Target, a BON domain-containing protein from Anaerolineae (possibly a single domain of it): METNEYPNVYQIHIKGHLDEHRMRWFEGFTVLQHQNGETIISGEMDQAALHGVLNRIRDLGMVIISVKCLVIKGKSNTNGDSLGEPYE

Starting design, a 67-residue minibinder: SYFEELEKLLREINDPWLRRALRQMIRLLKRLEKSGASDEEIERVAKIYMEMIRKAIRELEEEAAAQ

Co-folded model of the target and the binder:
């Protein structure tokens, strides 16, 4: 049972734009806001950072469109993803 | 290469928010390279980032034209 961090690359797509004050919460990440009113947040996140980002989005009441893992380090793309039972 | 294209865009873009995004993209790709990510993984992330930034540039240009 590993507690070490796997700094994976994630891309989070959300509905809505962040105001200037809220943009500071994501300062270390790539943040792009598009004309269709959607925002993309991307960067290196271990699991704790990922959940922290998702919790901040939830606290703002914003809708998460998708969460995509672009790079999975230290786990390879073998057994973990194939068991993909989401929480309800 | 994608690194060269991102660095070229950084030299050409004056919008401070796009420049910040580009710097973070380049920094992340360099970290992936140093950490031993495969060329395929780096290329995949770079392609996605290029698509994102090119879309943002088009939107900025459209806003400027529309005044």
């Amino acid at each position: 049972m590993e507690t070490n961090e796997y700094p994976n690359v994630y891309q989070i797509h959300i509905k809505g734009h962040l105001d200037e004050h809220r943009m500071r919460w994501f300062e270390g990440f790539t943040v792009l806001q598009h004309q269709n009113g959607e925002t993309i947040i991307s960067g290196e996140m271990d699991q704790a950072a990922l959940h922290g980002v998702l919790n901040r989005i939830r606290d703002l009441g914003m809708v998460i469109i998708s969460v995509k893992c672009l790079v999975i380090k230290g786990k390879s793309n073998t057994n973990g993803d194939s068991l993909g039972e989401p929480y309800e | 290469s994608y690194f060269e294209e991102l660095e070229k865009l950084l030299r050409e873009i004056n919008d401070p928010w796009l420049r910040r995004a580009l710097r973070q993209m380049i920094r992340l790709l360099k970290r992936l390279e140093k950490s031993g990510a495969s060329d395929e993984e780096i290329e995949r992330v770079a392609k996605i980032y290029m698509e994102m930034i090119r879309k943002a540039i088009r939107e900025l240009e459209e806003e400027a034209a529309a005044q």

The site lay mainly on the target's β-strands and adjoining loops. Binder helix 2 ran from target M23 across G28, F29, T30 and L32 to V9, G43 and E44, while helix 3 met target L70, S42, L32, I40, H34 and Q35. All structures and effects on binding described here were computational estimates, not measurements. Below, target residues are labelled as such, and all others belong to the binder.

## Round 1: L28I

L28, in helix 2, rested against target V9, G43 and E44. Against the starting design, the L28I variant won on predicted affinity and was carried forward. Isoleucine retained target G43 and E44 but no longer reached V9. Its β-branched shape may have suited the surface around the glycine, although no new contact explained the gain.

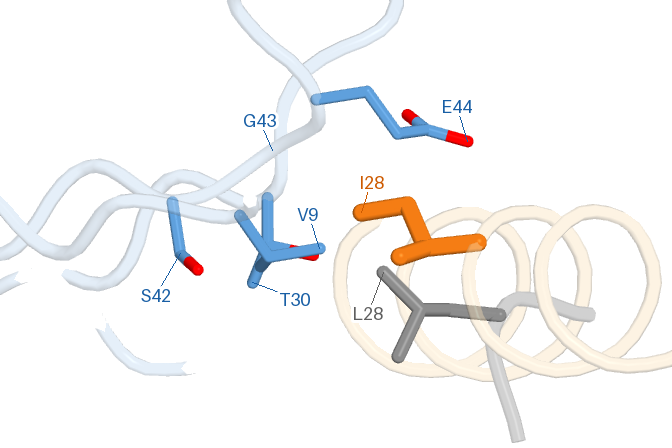
L28I near target V9, G43 and E44, with the old side chain in gray, the new one in orange and target residues in blue. Throughout, dashed lines are the polar contacts of just the one model drawn; the text counts only contacts that most of the models share.

## Round 2: L32W and S38V

L32, in helix 2, lay against target V9 and V71, and the loop residue S38 grazed target Y6. The pair gave a much worse predicted binder than the best design so far. The variant could not be placed reliably on the target. Tryptophan may have been too bulky beside the two valines, but S38V could also have contributed.

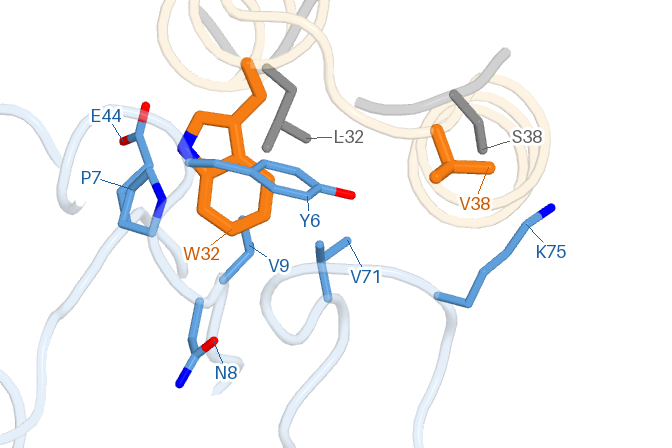
L32W and S38V laid onto the earlier design's pose, near target Y6, V9 and V71.

## Round 3: S35G and A37I

S35, at the end of helix 2, touched target E5 and Y6 and hydrogen-bonded to the E5 backbone. A37, in the following loop, touched target Y6. Predicted affinity after these substitutions stood above that of the best design so far, and both were kept.

G35 formed a backbone-to-backbone hydrogen bond with target E5, and I37 spanned target Y6 and V71. R31 and L32 gained contact with target P7, and R44 bonded to the target L70 backbone, while I28 lost target E44 and I48 lost target L70. Glycine may have eased the turn while isoleucine extended a hydrophobic cluster, but their contributions were not separated.

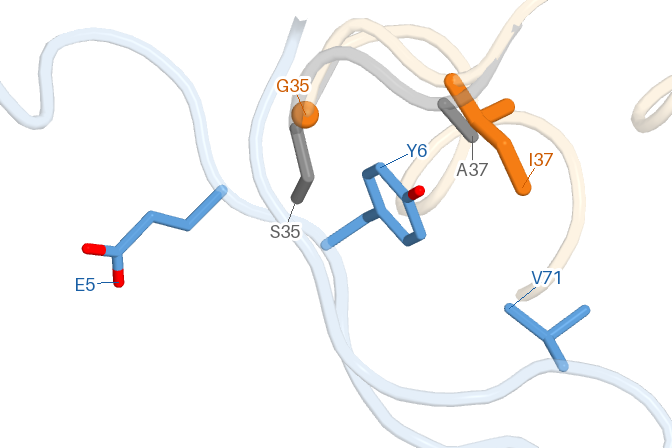
S35G and A37I beside target E5, Y6 and V71.

## Round 4: A21K

A21, in helix 2, sat against target L32. In the A21K variant, the modelled interaction with the target was greatly weakened. Lysine contacted target T30 and L32 and bonded to the V31 backbone, and the two contacts lost in round 3 returned. However, W17 lost target M23, and Q24 lost target G28 and F29. A long side chain probably displaced this end of the helix, at a cost the new bond did not repay.

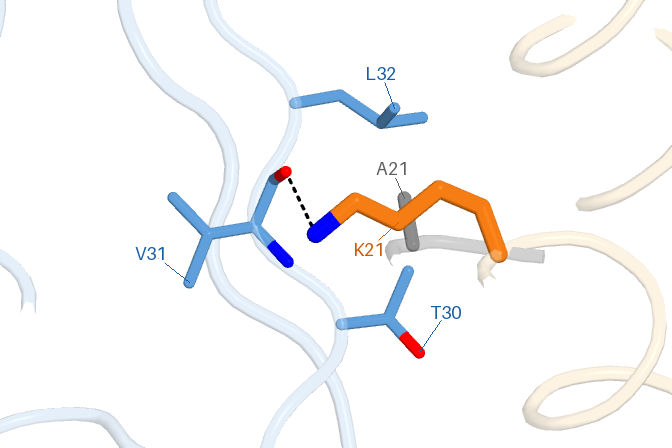
A21K beside target T30, V31 and L32.

## Round 5: K55R and A56K

In helix 3, K55 lay along target H34, and A56 only brushed target L32 and H34. The predicted affinity conferred by the pair trailed far behind that of the best design so far. R55 still touched target H34 and K56 bonded to the target Q33 backbone, but Q24 lost target T30, M25 lost its backbone hydrogen bond to that residue, and R31 lost target P7. The added bulk on helix 3 may have unseated helix 2.

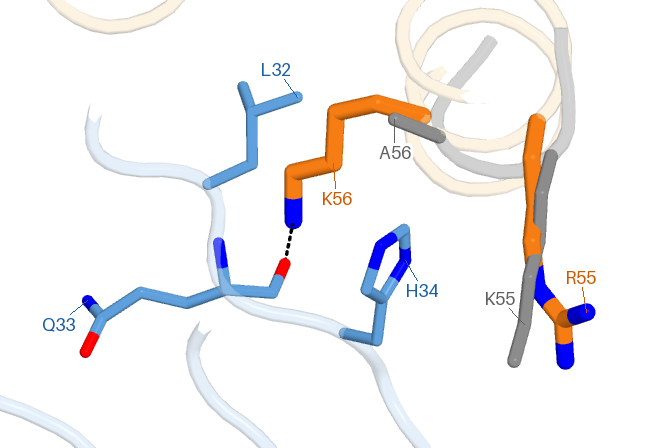
K55R and A56K near target L32, Q33 and H34.

## Round 6: M25L and G35S

M25, in helix 2, contacted target T30 and bonded to it through its own backbone, while G35 bonded to the target E5 backbone. In the modelled complex, the variant bound far less favorably than the best design so far. The binder shifted, both hydrogen bonds disappeared, A21 left target L32, and Q24 left target G28 and F29. Serine had been accommodated at position 35 earlier, so the cause may have been the branched leucine or a poor fit of serine alongside I37.

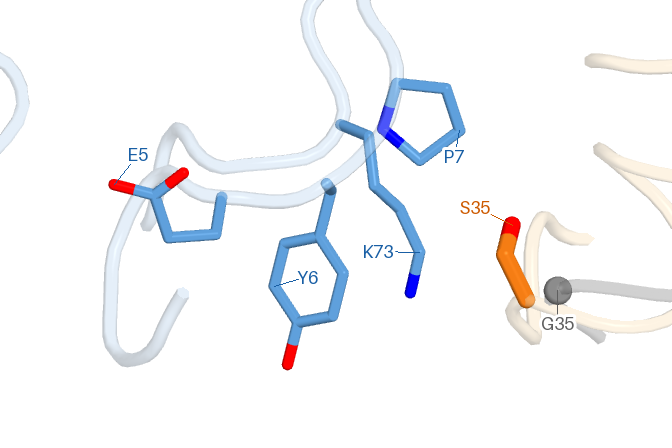
G35S near target E5, Y6 and P7.

## Round 7: R31L

R31, in helix 2, touched target P7 and formed a salt bridge with target E44. Against the best design so far, the R31L variant lost heavily on predicted affinity. No dependable binding arrangement emerged. Leucine lacks arginine's reach and positive charge, both of which probably mattered beside the acidic target E44.

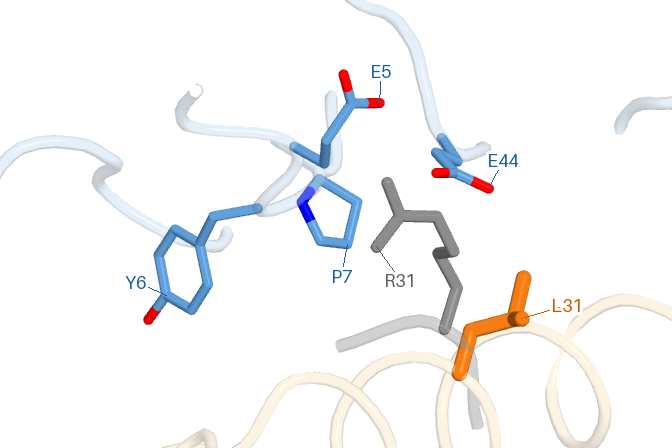
R31L near target P7 and E44.

## Round 8: M25Q and R44I

M25 contacted target T30, and R44, in helix 3, hydrogen-bonded to the target L70 backbone. The result was a far worse predicted binder than the best design so far. Its position on the target was uncertain. Glutamine made a hydrophobic contact residue polar, and isoleucine has no side-chain hydrogen-bond donor; either change could have been responsible.

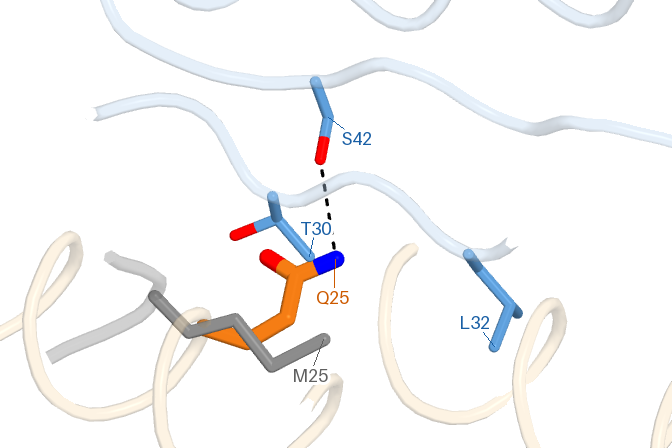
M25Q near target T30, L32 and S42.

## Round 9: R27K

R27, in helix 2, made only glancing contact with target G28. Predicted affinity after R27K stood roughly level with that of the best design so far, and arginine was retained. Lysine had no persistent contact with the target. Exchanging one positive residue for another at the rim presumably changed little.

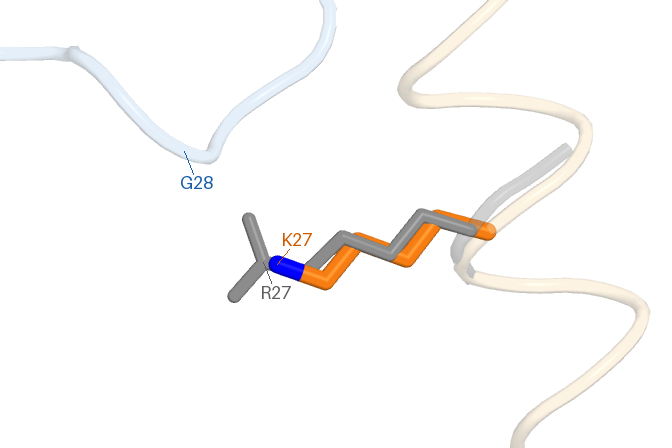
R27K near target G28.

## Round 10: Q24F and Y49H

Q24, in helix 2, lay over target G28, F29 and T30. Y49, in helix 3, touched and hydrogen-bonded to target S42. In this variant, the predicted interaction was severely weakened. The model did not settle on a convincing complex. A rigid phenyl ring may have crowded the target loop, or the shorter histidine may have fallen short of target S42.

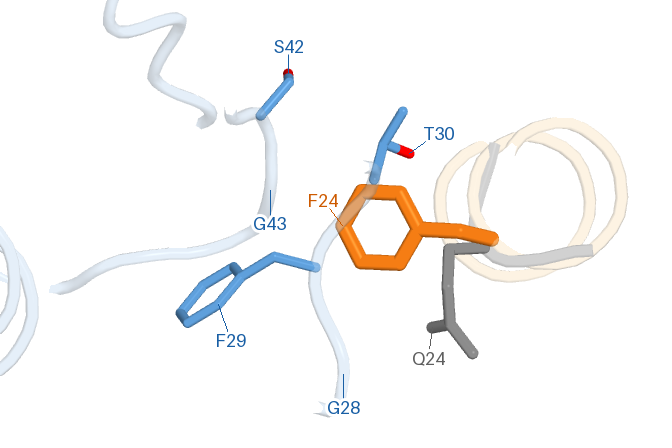
Q24F laid onto the earlier design's pose, near target G28, F29 and T30.

## Round 11: K8R and Q24N

K8, in helix 1, had no lasting target contact, whereas Q24 covered target G28, F29 and T30. The predicted affinity conferred by the pair exceeded that of the best design so far, and both substitutions were carried forward.

N24 touched target F29 and T30 and hydrogen-bonded to the F29 backbone. R27 now bonded to the target G28 backbone and I28 regained target E44, although M25 lost its backbone bond to target T30. The shorter amide appeared to match the exposed backbone of this loop. Since R8 remained off the interface, Q24N was the likelier cause, though it was not tested alone.

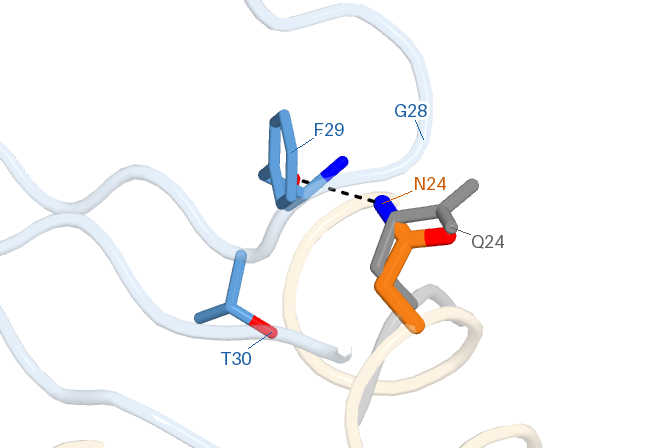
Q24N beside target G28, F29 and T30.

## Round 12: L32Y and E59L

L32 was nestled among target Y6, P7, V9 and V71. E59, in helix 3, formed a hydrogen-bond network with target H34 and Q35. The variant was computed to bind far less favorably than the best design so far. No reliable complex was obtained. Tyrosine may have overfilled the hydrophobic cluster, while leucine removed the carboxylate from the polar network.

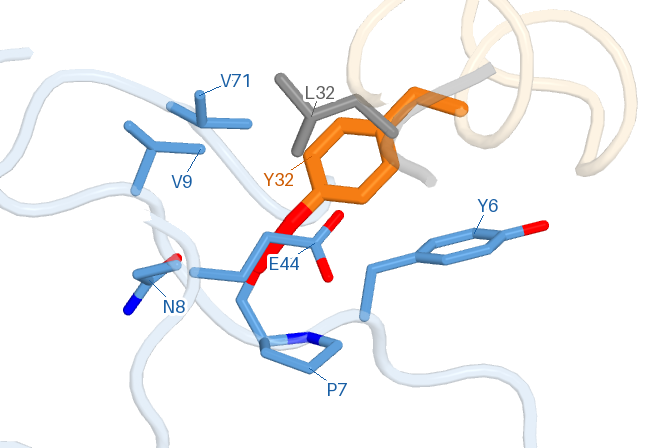
L32Y among target Y6, P7, V9 and V71.

## Round 13: R44F

R44 hydrogen-bonded to the backbone of target L70. Against the best design so far, the R44F variant lost on predicted affinity. Phenylalanine only skimmed target L70. Like the isoleucine of round 8, it could not donate a side-chain hydrogen bond, suggesting that the polar contact was worth more here than a hydrophobic one.

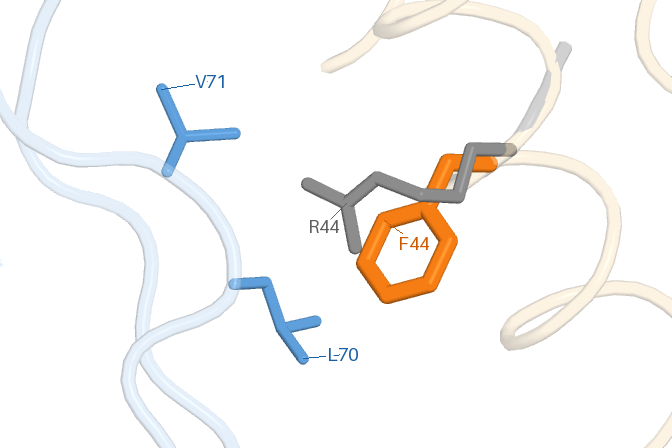
R44F near target L70 and V71.

## Round 14: L18F

L18, in helix 2, made marginal contact with target L32. L18F gave a much worse predicted binder than the best design so far. The ring made fuller contact with target L32, but E59 lost its backbone bond to target Q35. The extra bulk may have disturbed helix 3, although these contact changes hardly explained so large a loss.

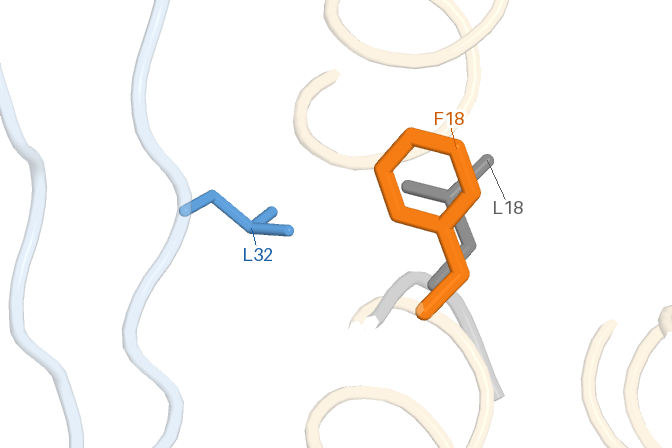
L18F beside target L32.

## Round 15: L32Y and E59Q

L32 again started against target Y6, P7, V9 and V71, and E59 against target H34 and Q35. Predicted affinity after these substitutions stood far below that of the best design so far. The placement was again unreliable, even though glutamine preserved glutamate's length and could still hydrogen-bond. Suspicion therefore fell on the tyrosine shared with round 12, but loss of the negative charge was also common to both.

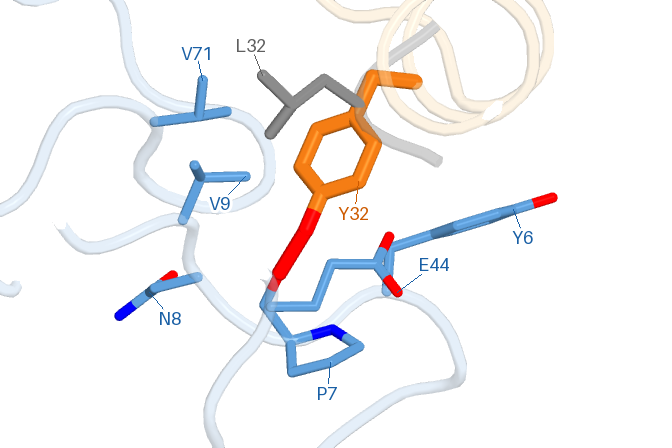
L32Y near target Y6, P7, V9 and V71.

## Round 16: K55M and E59D

K55 touched target H34, and E59 bonded to target H34 and Q35. In this variant, the computed interaction was sharply weakened. M55 kept the histidine contact and D59 bonded to both target residues, yet N24 lost its close fit against target F29 and I53 lost target L32. The shorter aspartate may have held its bonds by pulling the binder out of position, although K55M could not be excluded.

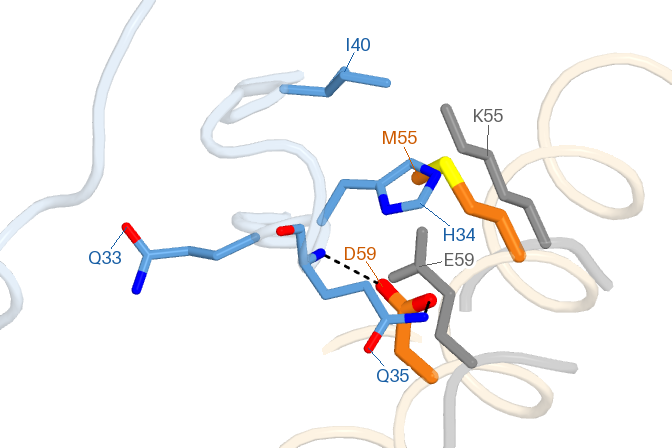
K55M and E59D near target Q33, H34 and Q35.

## Round 17: A21L and R31Y

A21 sat against target L32, and R31 against target P7. The predicted affinity conferred by the pair fell far short of that of the best design so far. The variant found no well-defined position on the target. Both changes echoed earlier single substitutions: enlarging residue 21, as in round 4, and removing the arginine at 31, as in round 7. Either might have sufficed.

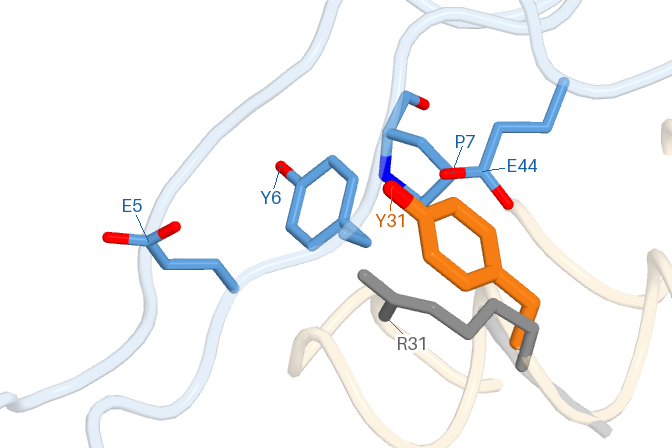
R31Y laid onto the earlier design's pose, near target P7 and E44.

## Round 18: K55E and E62L

K55 lay along target H34, and E62, further down helix 3, lightly touched target Q35. In the modelled complex, the variant bound less favorably than the best design so far. E55 still touched target H34, L62 made no sustained contact, and E63 gained a hydrogen bond to target Q35. These contacts did not explain the decline; the charge reversal near E59 was one possible cause.

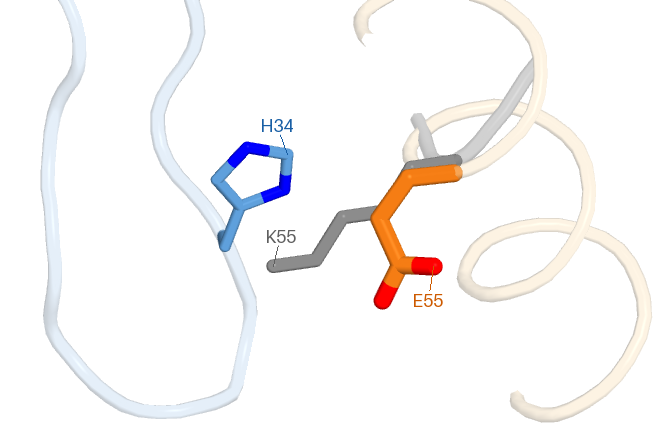
K55E beside target H34.

## Round 19: N24V and E59H

N24 bonded to the target F29 backbone, and E59 to target H34 and Q35. Against the best design so far, the variant lost by a wide margin on predicted affinity. V24 touched target G28, F29 and T30, and H59 touched target Q33, H34 and Q35, but neither formed hydrogen bonds. R27 also lost its bond to target G28, and R31 and L32 lost target P7. Contact alone apparently could not replace the polar anchors.

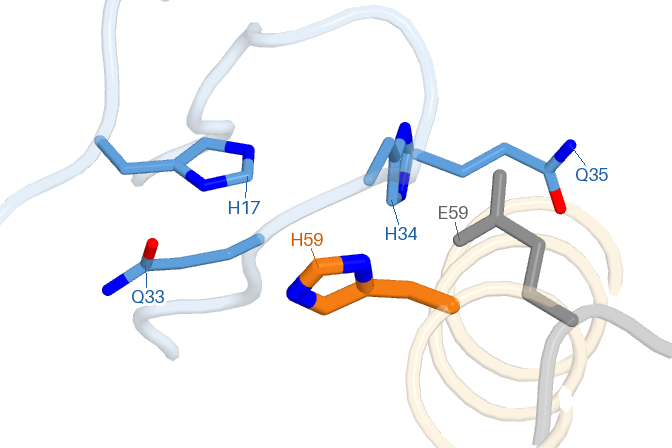
E59H near target Q33, H34 and Q35.

## The final design

The best design overall was that of round 11, carrying K8R, Q24N, L28I, S35G and A37I. It was predicted to bind far better than the starting design, with a confidently modelled interface.

Final sequence: SYFEELERLLREINDPWLRRALRNMIRILKRLEKGGISDEEIERVAKIYMEMIRKAIRELEEEAAAQ

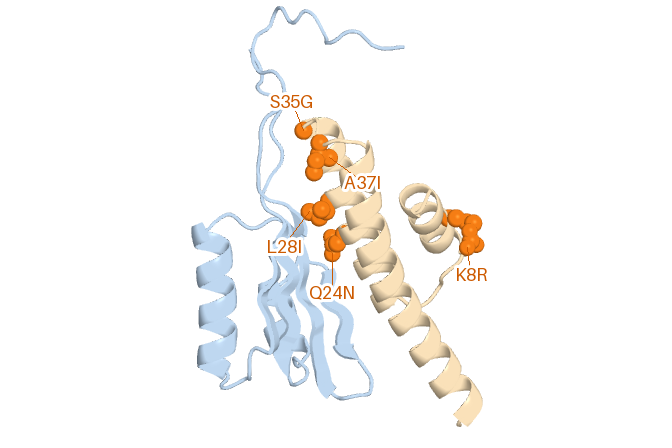
The whole final complex, with the target in pale blue, the binder in pale orange and side chains differing from the start as orange spheres.

## What the target favored

The predictions favored closely fitted aliphatic side chains: A21 against target L32, I28 over target V9, G43 and E44, and L32 with I37 against the patch around target Y6 and V71, with glycine at position 35. W17, M25, I48, M52 and I53 supplied further nonpolar contact, though their individual importance was not established.

Around these, the predictions favored polar residues of suitable length: N24 at the target F29 backbone, R44 at the target L70 backbone, Y49 at target S42, and K55 and E59 at target H34, with E59 also bonding to Q35. Arginine was preferred at position 31, beside target P7 and E44. Evidence for positions 24, 25, 32, 35, 37, 49, 55 and 59 came only from paired substitutions and was correspondingly less certain.

The predictions argued against larger side chains at positions 18, 21 and probably 32, and against hydrophobic replacements for R31, R44 and probably N24 and E59. They also disfavored new local contacts that came at the expense of the fit elsewhere along the two helices.